# Designing a Minibinder Against a DUF2846 Domain-Containing Protein

The target is a DUF2846 domain-containing protein from Paracoccus, and the binder is a 65-residue minibinder.

Target sequence: MNFWLRVICLLLMPLAAWAEDRPRAGILWNRSGLPATFPLQVKTLPGKDYVVFLVDPDTDDPAIAGYIRGGTFFRLLVPPGNYLLRFAYGTDWRGQDDLFGPDTGWTQIDKPLDFRVIGTSRRSGYLVTLIEENGSMKIVEAAPQDWCQSLRRSSQIREYPKDLPGTTDRDAPKLRYLDQQVQIYDRLCA

Starting binder sequence: QTFEELYNLDFKKMTIEQLKQFKKKFAKAVEQYEKTDPDSYEAQMVKSMHSGVSYQLEKKEKEQQ

Every structure, contact and change in binding described here was computed with a structure prediction model; none was measured.

## Round 1: K47D

The starting design served as the first working design. Lys47, in the binder's helix 3, sat close to the target's Arg24, a loop residue of the same charge. The substitution replaced it with aspartate, reversing the charge.

For the binder in complex with the target, the K47D variant was predicted to be an affinity-reducing change, so Lys47 stayed. The model did not place Asp47 with confidence. Opposite charges should attract, so simple electrostatics would have favored aspartate here, and the contacts do not explain the loss.

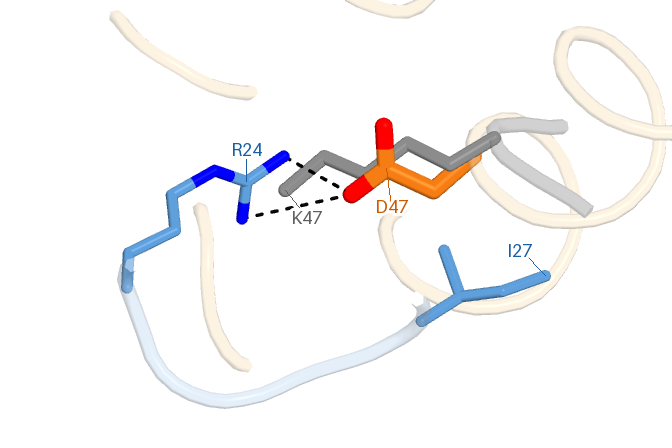
Close-up of K47D, with the old side chain in gray, the new one in orange, and the target's Arg24 and Ile27 in blue. Only one of the repeated predictions is pictured each time, with dashes for its possible hydrogen bonds; the description keeps to bonds found in a majority of the models.

## Round 2: Q44R

Gln44, also in helix 3, lay against the target's Leu77, a strand residue. The substitution put a longer, positively charged arginine in its place.

Q44R in the binder was expected to lower affinity for the target, and by a large margin. The working design was unchanged. No reliable placement emerged for Arg44, but a likely problem is its positive charge, introduced near the target's own Arg75.

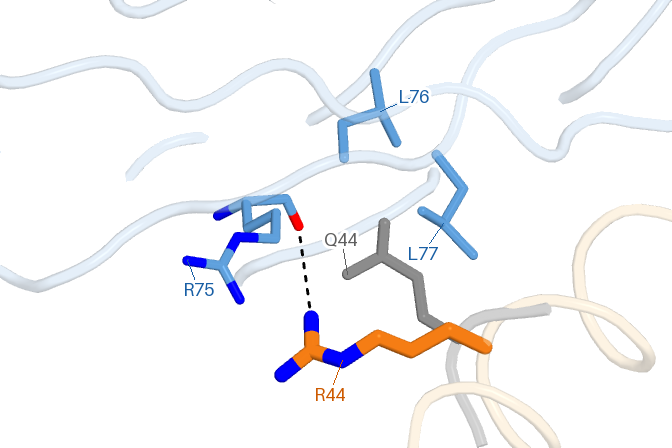
Close-up of Q44R beside the target's Arg75, Leu76 and Leu77.

## Round 3: E34D + Y55I

Two contacts with target arginines were altered together. Glu34, in helix 2, formed a salt bridge with Arg24; aspartate keeps the charge on a shorter side chain. Tyr55, in helix 3, lay against Arg31, and isoleucine removes its aromatic ring.

E34D + Y55I on the binder: predicted binding was down versus the working design, which was kept. Neither new side chain was placed confidently. The shorter acid or the missing ring could have been responsible, and this pair alone cannot separate them.

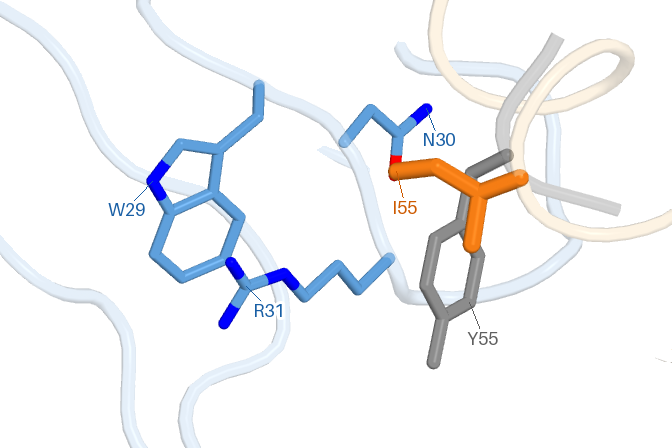
Close-up of Y55I, one of the two substitutions, with the target's Trp29, Asn30 and Arg31.

## Round 4: L9Q + Q44V

Leu9, in a binder loop, made only slight contact with the target's Leu34 and Pro35. It became glutamine, exchanging a nonpolar side chain for a polar one. Gln44, which touched Leu77, became valine, the opposite kind of exchange.

For the binder in complex with the target, the L9Q + Q44V variant was predicted to be a strongly affinity-reducing change, and neither substitution was carried forward. Both new residues lacked a dependable pose. Poorer polarity matching at either position may have contributed, but the shares are unknown.

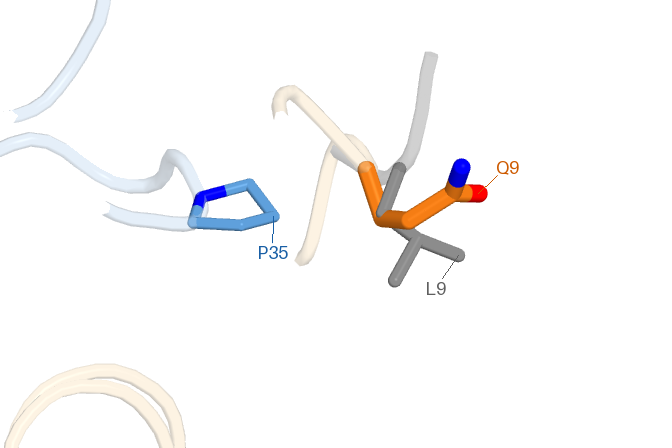
Close-up of L9Q, laid onto the earlier design's pose, with the target's Pro35.

## Round 5: Y7F

Tyr7, in helix 1, had no lasting contact with the target in the working design. Phenylalanine keeps the ring and removes only the hydroxyl.

Y7F in the binder was expected to leave affinity for the target about the same, and Tyr7 was retained. Phe7 rested against the target's Thr37. The hydroxyl had made no steady contact in this model, which probably explains why losing it cost little.

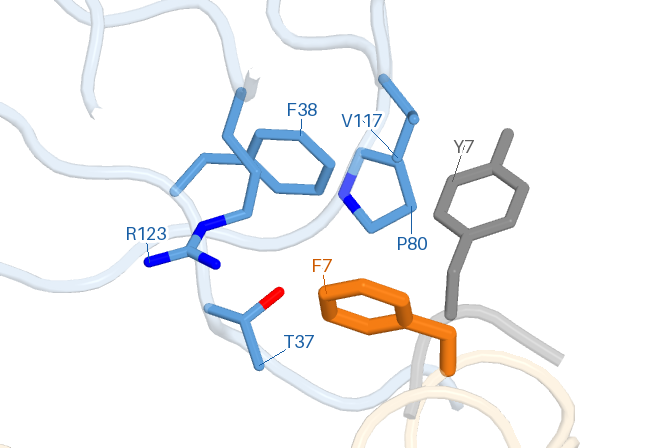
Close-up of Y7F, with the target's Thr37, Phe38, Pro80, Val117 and Arg123.

## Round 6: F3Y + S51Q

Phe3, in helix 1, lay against the target's Arg123, and tyrosine would add a hydroxyl to its ring. Ser51, in helix 3, used its side chain to hydrogen-bond to the backbone of Asn30, a target strand residue. Glutamine is also polar, but larger.

F3Y + S51Q on the binder: predicted binding was down versus the working design, which again stood. Neither replacement had a trustworthy placement. The extra bulk at position 51 is one possible cause, but the pair does not isolate it.

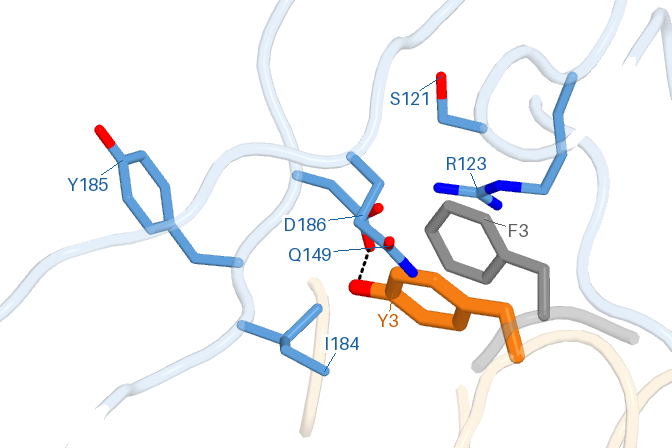
Close-up of F3Y, with target residues Ser121, Arg123, Gln149, Ile184, Tyr185 and Asp186.

## Round 7: Y55I

The tyrosine substitution from Round 3 was now made alone, with Glu34 intact. Tyr55 still lay against the target's Arg31.

For the binder in complex with the target, the Y55I variant was predicted to be an affinity-reducing change, and Tyr55 stayed. Ile55 was not confidently positioned. Substituting Tyr55 was therefore enough for a predicted loss, perhaps because isoleucine cannot replace the contact between an aromatic ring and a positively charged arginine.

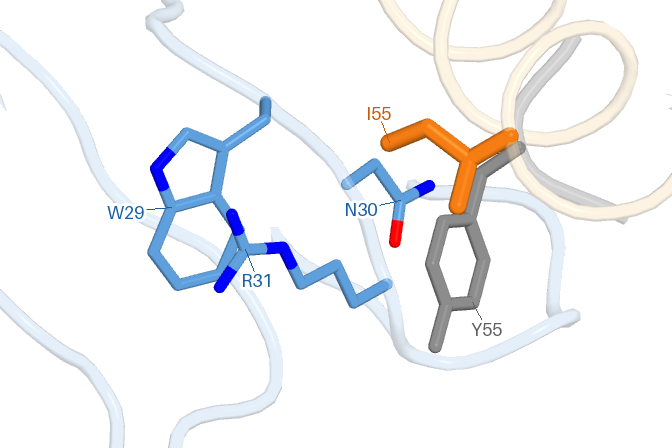
Close-up of Y55I as a single substitution, with the target's Trp29, Asn30 and Arg31.

## Round 8: G52A

Gly52, in helix 3, came only lightly into contact with the target's Asn30. Alanine adds a single methyl group.

G52A in the binder was expected to raise affinity for the target by a large margin, and the variant became the new working design. Ala52 made a backbone-to-backbone hydrogen bond with Asn30 and also lay against it. Ser51 gained contact with Asn30 too, while Lys12 exchanged its contact with Gly33 for a hydrogen bond to the backbone of Ser32. Alanine generally suits a helix better than glycine, which may have helped this segment hold its position.

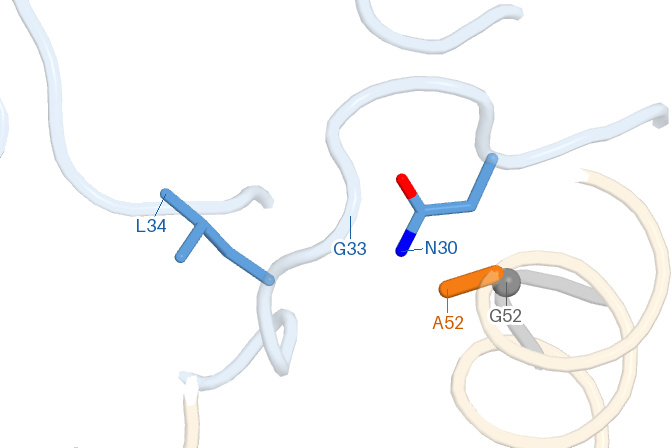
Close-up of G52A, with the target's Asn30, Gly33 and Leu34.

## Round 9: S48Q

Ser48, in helix 3 of the improved design, hydrogen-bonded to the target's Asn30. Glutamine offers a polar group on a longer side chain.

S48Q on the binder: predicted binding was far down versus the working design, so Ser48 remained. Gln48 kept the bond to Asn30, touched Pro35 and Ala36, and added a hydrogen bond to Ala36's backbone. However, the whole pose shifted and Lys12 lost its bond to Ser32. The larger side chain may have forced that shift, making its extra contacts a poor bargain.

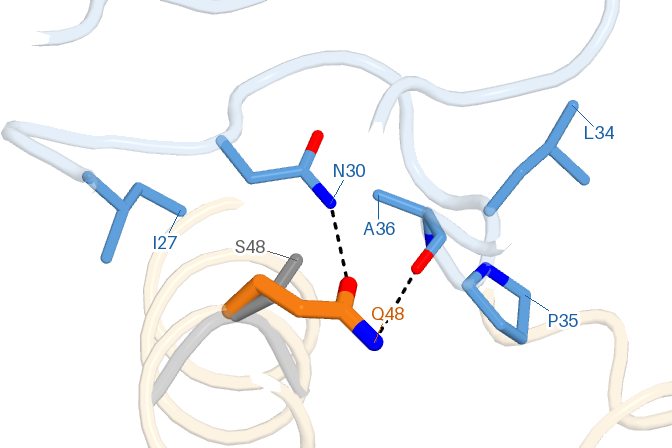
Close-up of S48Q, with the old binder laid onto the new pose and the target's Ile27, Asn30, Leu34, Pro35 and Ala36.

## Round 10: Q44V

Gln44 now did more than in the starting design. Its side chain hydrogen-bonded to the backbone of the target's Arg75 and Leu77, and it lay against Leu76 and Leu77. Valine was tested here without the Leu9 change.

For the binder in complex with the target, the Q44V variant was predicted to be a strongly affinity-reducing change, and Gln44 was kept. Val44 had no well-defined placement. Its side chain cannot form hydrogen bonds, a likely reason for the loss.

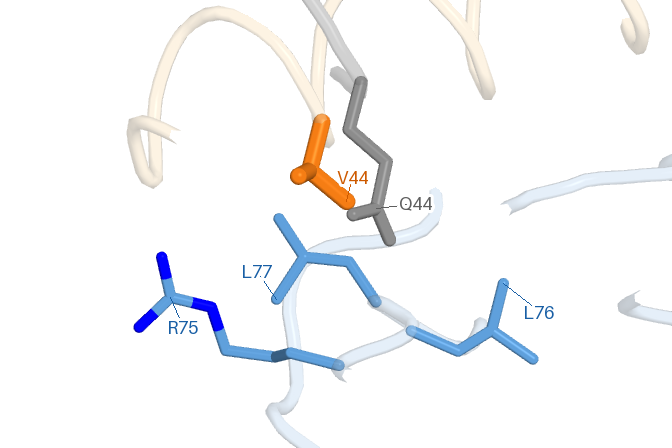
Close-up of Q44V, with the target's Arg75, Leu76 and Leu77.

## Round 11: F3I

In this working design, Phe3 rested against the target's Ile184. Isoleucine is nonpolar too, but lacks the ring.

F3I in the binder was expected to leave affinity for the target roughly intact, and Phe3 was retained. Ile3 preserved the contact with Ile184, although Lys12 lost its bond to the Ser32 backbone. A nonpolar side chain, aromatic or not, seems sufficient at this spot.

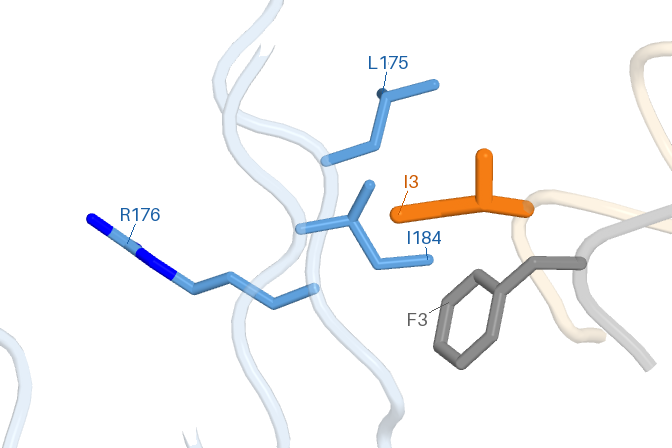
Close-up of F3I, with the old binder laid onto the new pose and the target's Leu175, Arg176 and Ile184.

## Round 12: S48L + S51Q

Both serines faced the target's Asn30. Ser48 hydrogen-bonded to it, while Ser51 bonded to its backbone and also touched Trp29. Leucine at 48 removes the polar group, and glutamine at 51 adds length.

S48L + S51Q on the binder: predicted binding was far down versus the working design, which was unchanged. Neither new side chain was resolved with confidence. Both are bulkier than serine, so crowding is plausible, but the blame cannot be divided.

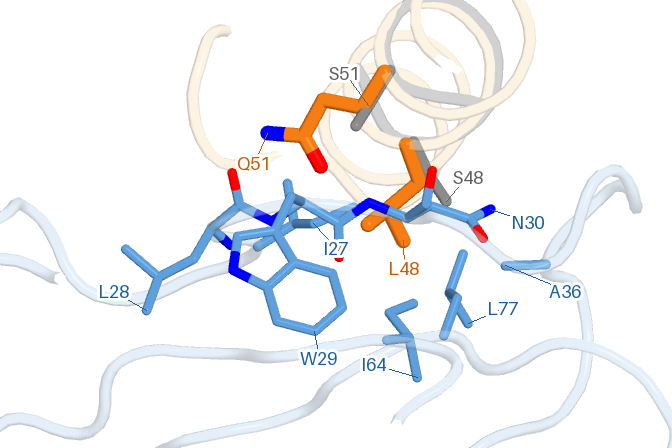
Close-up of S48L + S51Q, laid onto the earlier design's pose, with the target's Ile27, Leu28, Trp29, Asn30, Ala36, Ile64 and Leu77.

## Round 13: Q44E + M49A

Gln44 still bonded to the backbone of Arg75 and Leu77 and lay against Leu76 and Leu77. Glutamate is similar in size but negatively charged. Met49, in helix 3, touched the target's Pro35; alanine trims it to a methyl group.

For the binder in complex with the target, the Q44E + M49A variant was predicted to be an affinity-enhancing change, and both substitutions were carried forward. Glu44 formed a salt bridge with Arg75 while keeping its leucine contacts and its bond to Leu77's backbone. Ala49 made no steady contact. Tyr41 gained a hydrogen bond to Arg123, and Ser51 lost contact with Trp29. The new charge pairing is a reasonable explanation, though the pair leaves Ala49's share unknown.

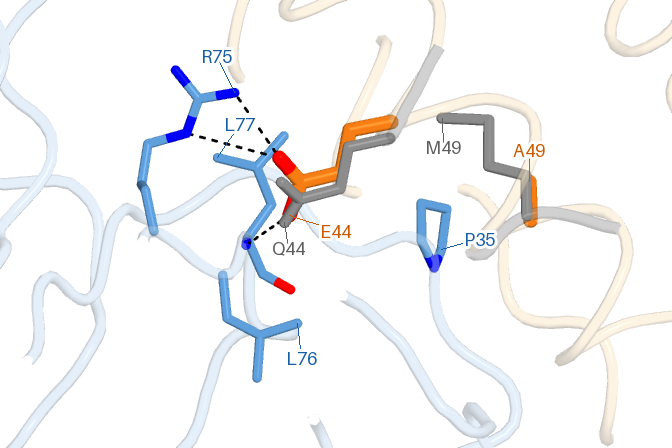
Close-up of Q44E + M49A, with the target's Pro35, Arg75, Leu76 and Leu77.

## Round 14: Y55R

Tyr55 continued to lie against the target's Arg31. Arginine is long enough to reach the same area, but carries a positive charge.

Y55R in the binder was expected to lower affinity for the target, and Tyr55 stayed. Arg55 touched both Trp29 and Arg31, but Ala52 lost its backbone hydrogen bond with Asn30. Repulsion between Arg55 and Arg31 probably outweighed the added contact.

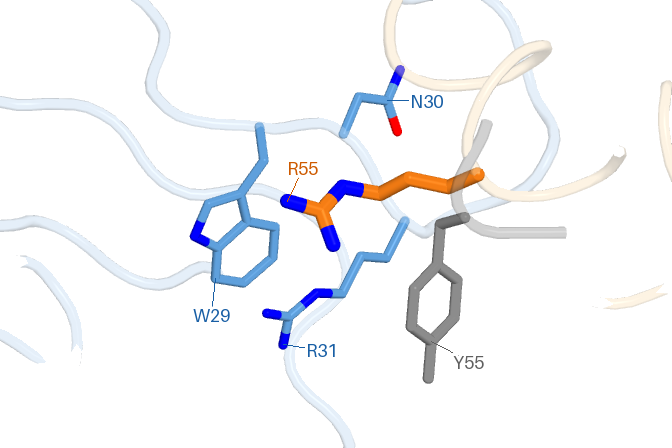
Close-up of Y55R, with the target's Trp29, Asn30 and Arg31.

## Round 15: D10T + M45R

Asp10, in a binder loop, lay against the target's Leu34. Met45, in helix 3, covered Thr37 and Leu77. The substitutions introduced uncharged threonine and positively charged arginine.

D10T + M45R on the binder: predicted binding was down versus the working design, so neither was adopted. Thr10 only grazed Gly33, and Arg45 kept Leu77 but lost Thr37. The pose shifted: Lys12 touched Gly33 and Ser51 touched Trp29, while Tyr7 lost a hydrogen bond to Arg123. Arginine is a poorer match than methionine for a nonpolar contact, but the threonine may also have contributed.

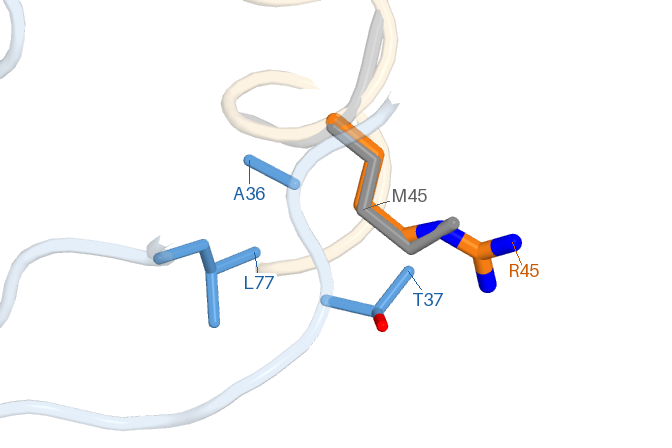
Close-up of M45R, with the target's Ala36, Thr37 and Leu77.

## Round 16: Q1E + Y41H

Gln1, in the loop at the start of the chain, had no lasting target contact. Tyr41, in helix 3, was much busier: it lay against Leu77 and Trp147 and hydrogen-bonded to Arg123, Asp186 and the backbone of Thr37. Glutamate and histidine replaced them.

For the binder in complex with the target, the Q1E + Y41H variant was predicted to be a roughly affinity-neutral change, and the working design was kept. Glu1 remained without steady contact. His41 kept only Trp147, and Met45 lost Thr37. The contacts do not explain why so many losses cost so little.

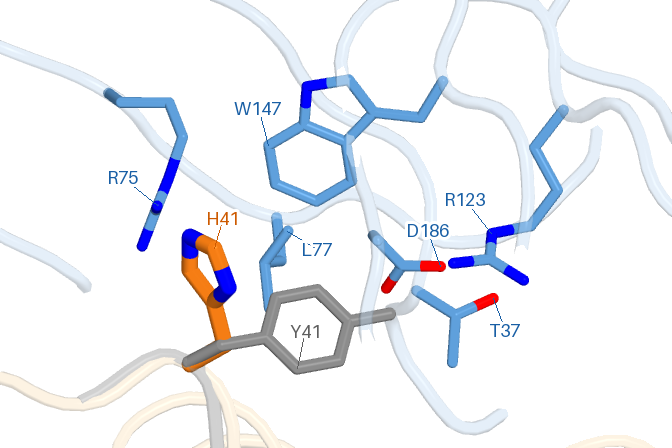
Close-up of Y41H, with the target's Thr37, Arg75, Leu77, Arg123, Trp147 and Asp186.

## Round 17: S40R + E44N

Ser40, in a loop, had no steady target contact. Glu44 held the salt bridge to Arg75, lay against Leu76 and Leu77, and bonded to Leu77's backbone. Asparagine is shorter and uncharged.

S40R + E44N in the binder was expected to lower affinity for the target, and both original residues stayed. Arg40 found no steady partner, and Asn44 lost every listed contact, while Ser51 touched Trp29. Asparagine's lack of charge and shorter reach fit this result, although Arg40 was not tested separately.

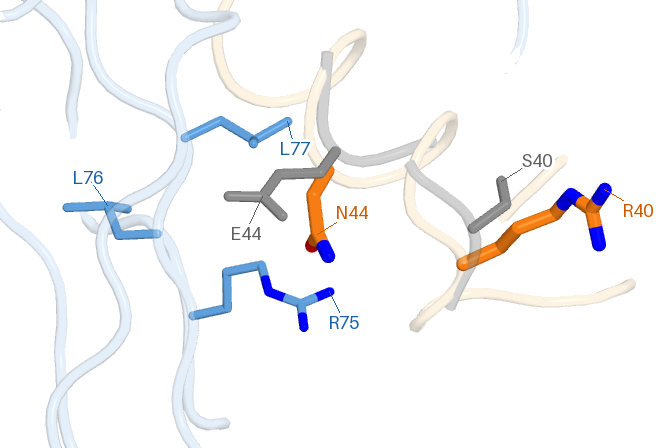
Close-up of S40R + E44N, with the target's Arg75, Leu76 and Leu77.

## Round 18: E44R

Glu44, with the same set of contacts, was replaced alone by arginine, reversing its charge.

E44R on the binder: predicted binding was down versus the working design, and Glu44 was retained. Arg44 kept contact with Leu77 but sat near Arg75 with a like charge. Ser51 gained Trp29, and Tyr41 lost its bond to Asp186. Replacing a salt bridge with repulsion is the likeliest cause.

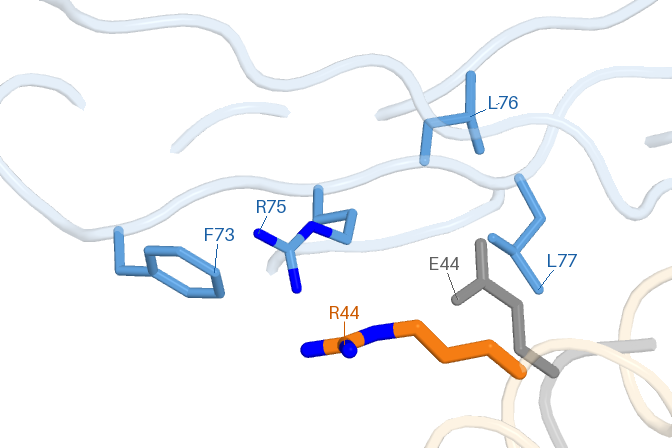
Close-up of E44R, with the target's Phe73, Arg75, Leu76 and Leu77.

## What this target wants from a binder

The best design overall was the one reached in Round 13, carrying G52A, Q44E and M49A. Its predicted binding was far stronger than that of the starting design.

Final binder sequence: QTFEELYNLDFKKMTIEQLKQFKKKFAKAVEQYEKTDPDSYEAEMVKSAHSAVSYQLEKKEKEQQ

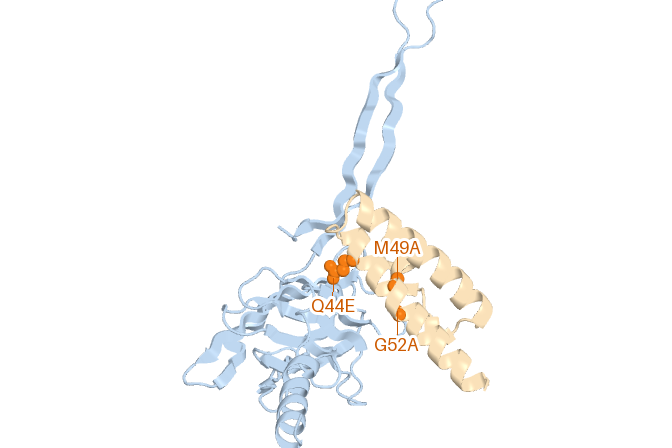
The whole final complex, with the target in pale blue, the binder in pale orange, and the side chains that differ from the start as orange spheres.

The predictions favored a third helix that fits closely along the target's strands. At position 44, they favored a side chain that can hydrogen-bond near Leu77, preferably an acid that can also pair with Arg75. Valine and arginine each lowered predicted binding when tested alone.

Near Asn30, small residues did best. Alanine at 52 brought a large predicted gain over glycine, and serine at 48 outperformed glutamine. Serine at 51 is also the safer choice, though glutamine was tested there only in pairs. At position 55, tyrosine beside Arg31 was preferred to both isoleucine and arginine.

Position 3 tolerated isoleucine, and position 7 tolerated phenylalanine in the starting design. Methionine at 45 and aspartate at 10 are worth keeping, but their evidence comes from one combined change. Tyr41 made many contacts, yet a variant with histidine there held its predicted affinity, so a long contact list does not prove that a residue is essential.

The main things to avoid are positive charge beside Arg75 or Arg31 and added bulk near Asn30. Charge alone is not a sufficient guide, however: aspartate at 47, near Arg24, was predicted to weaken binding.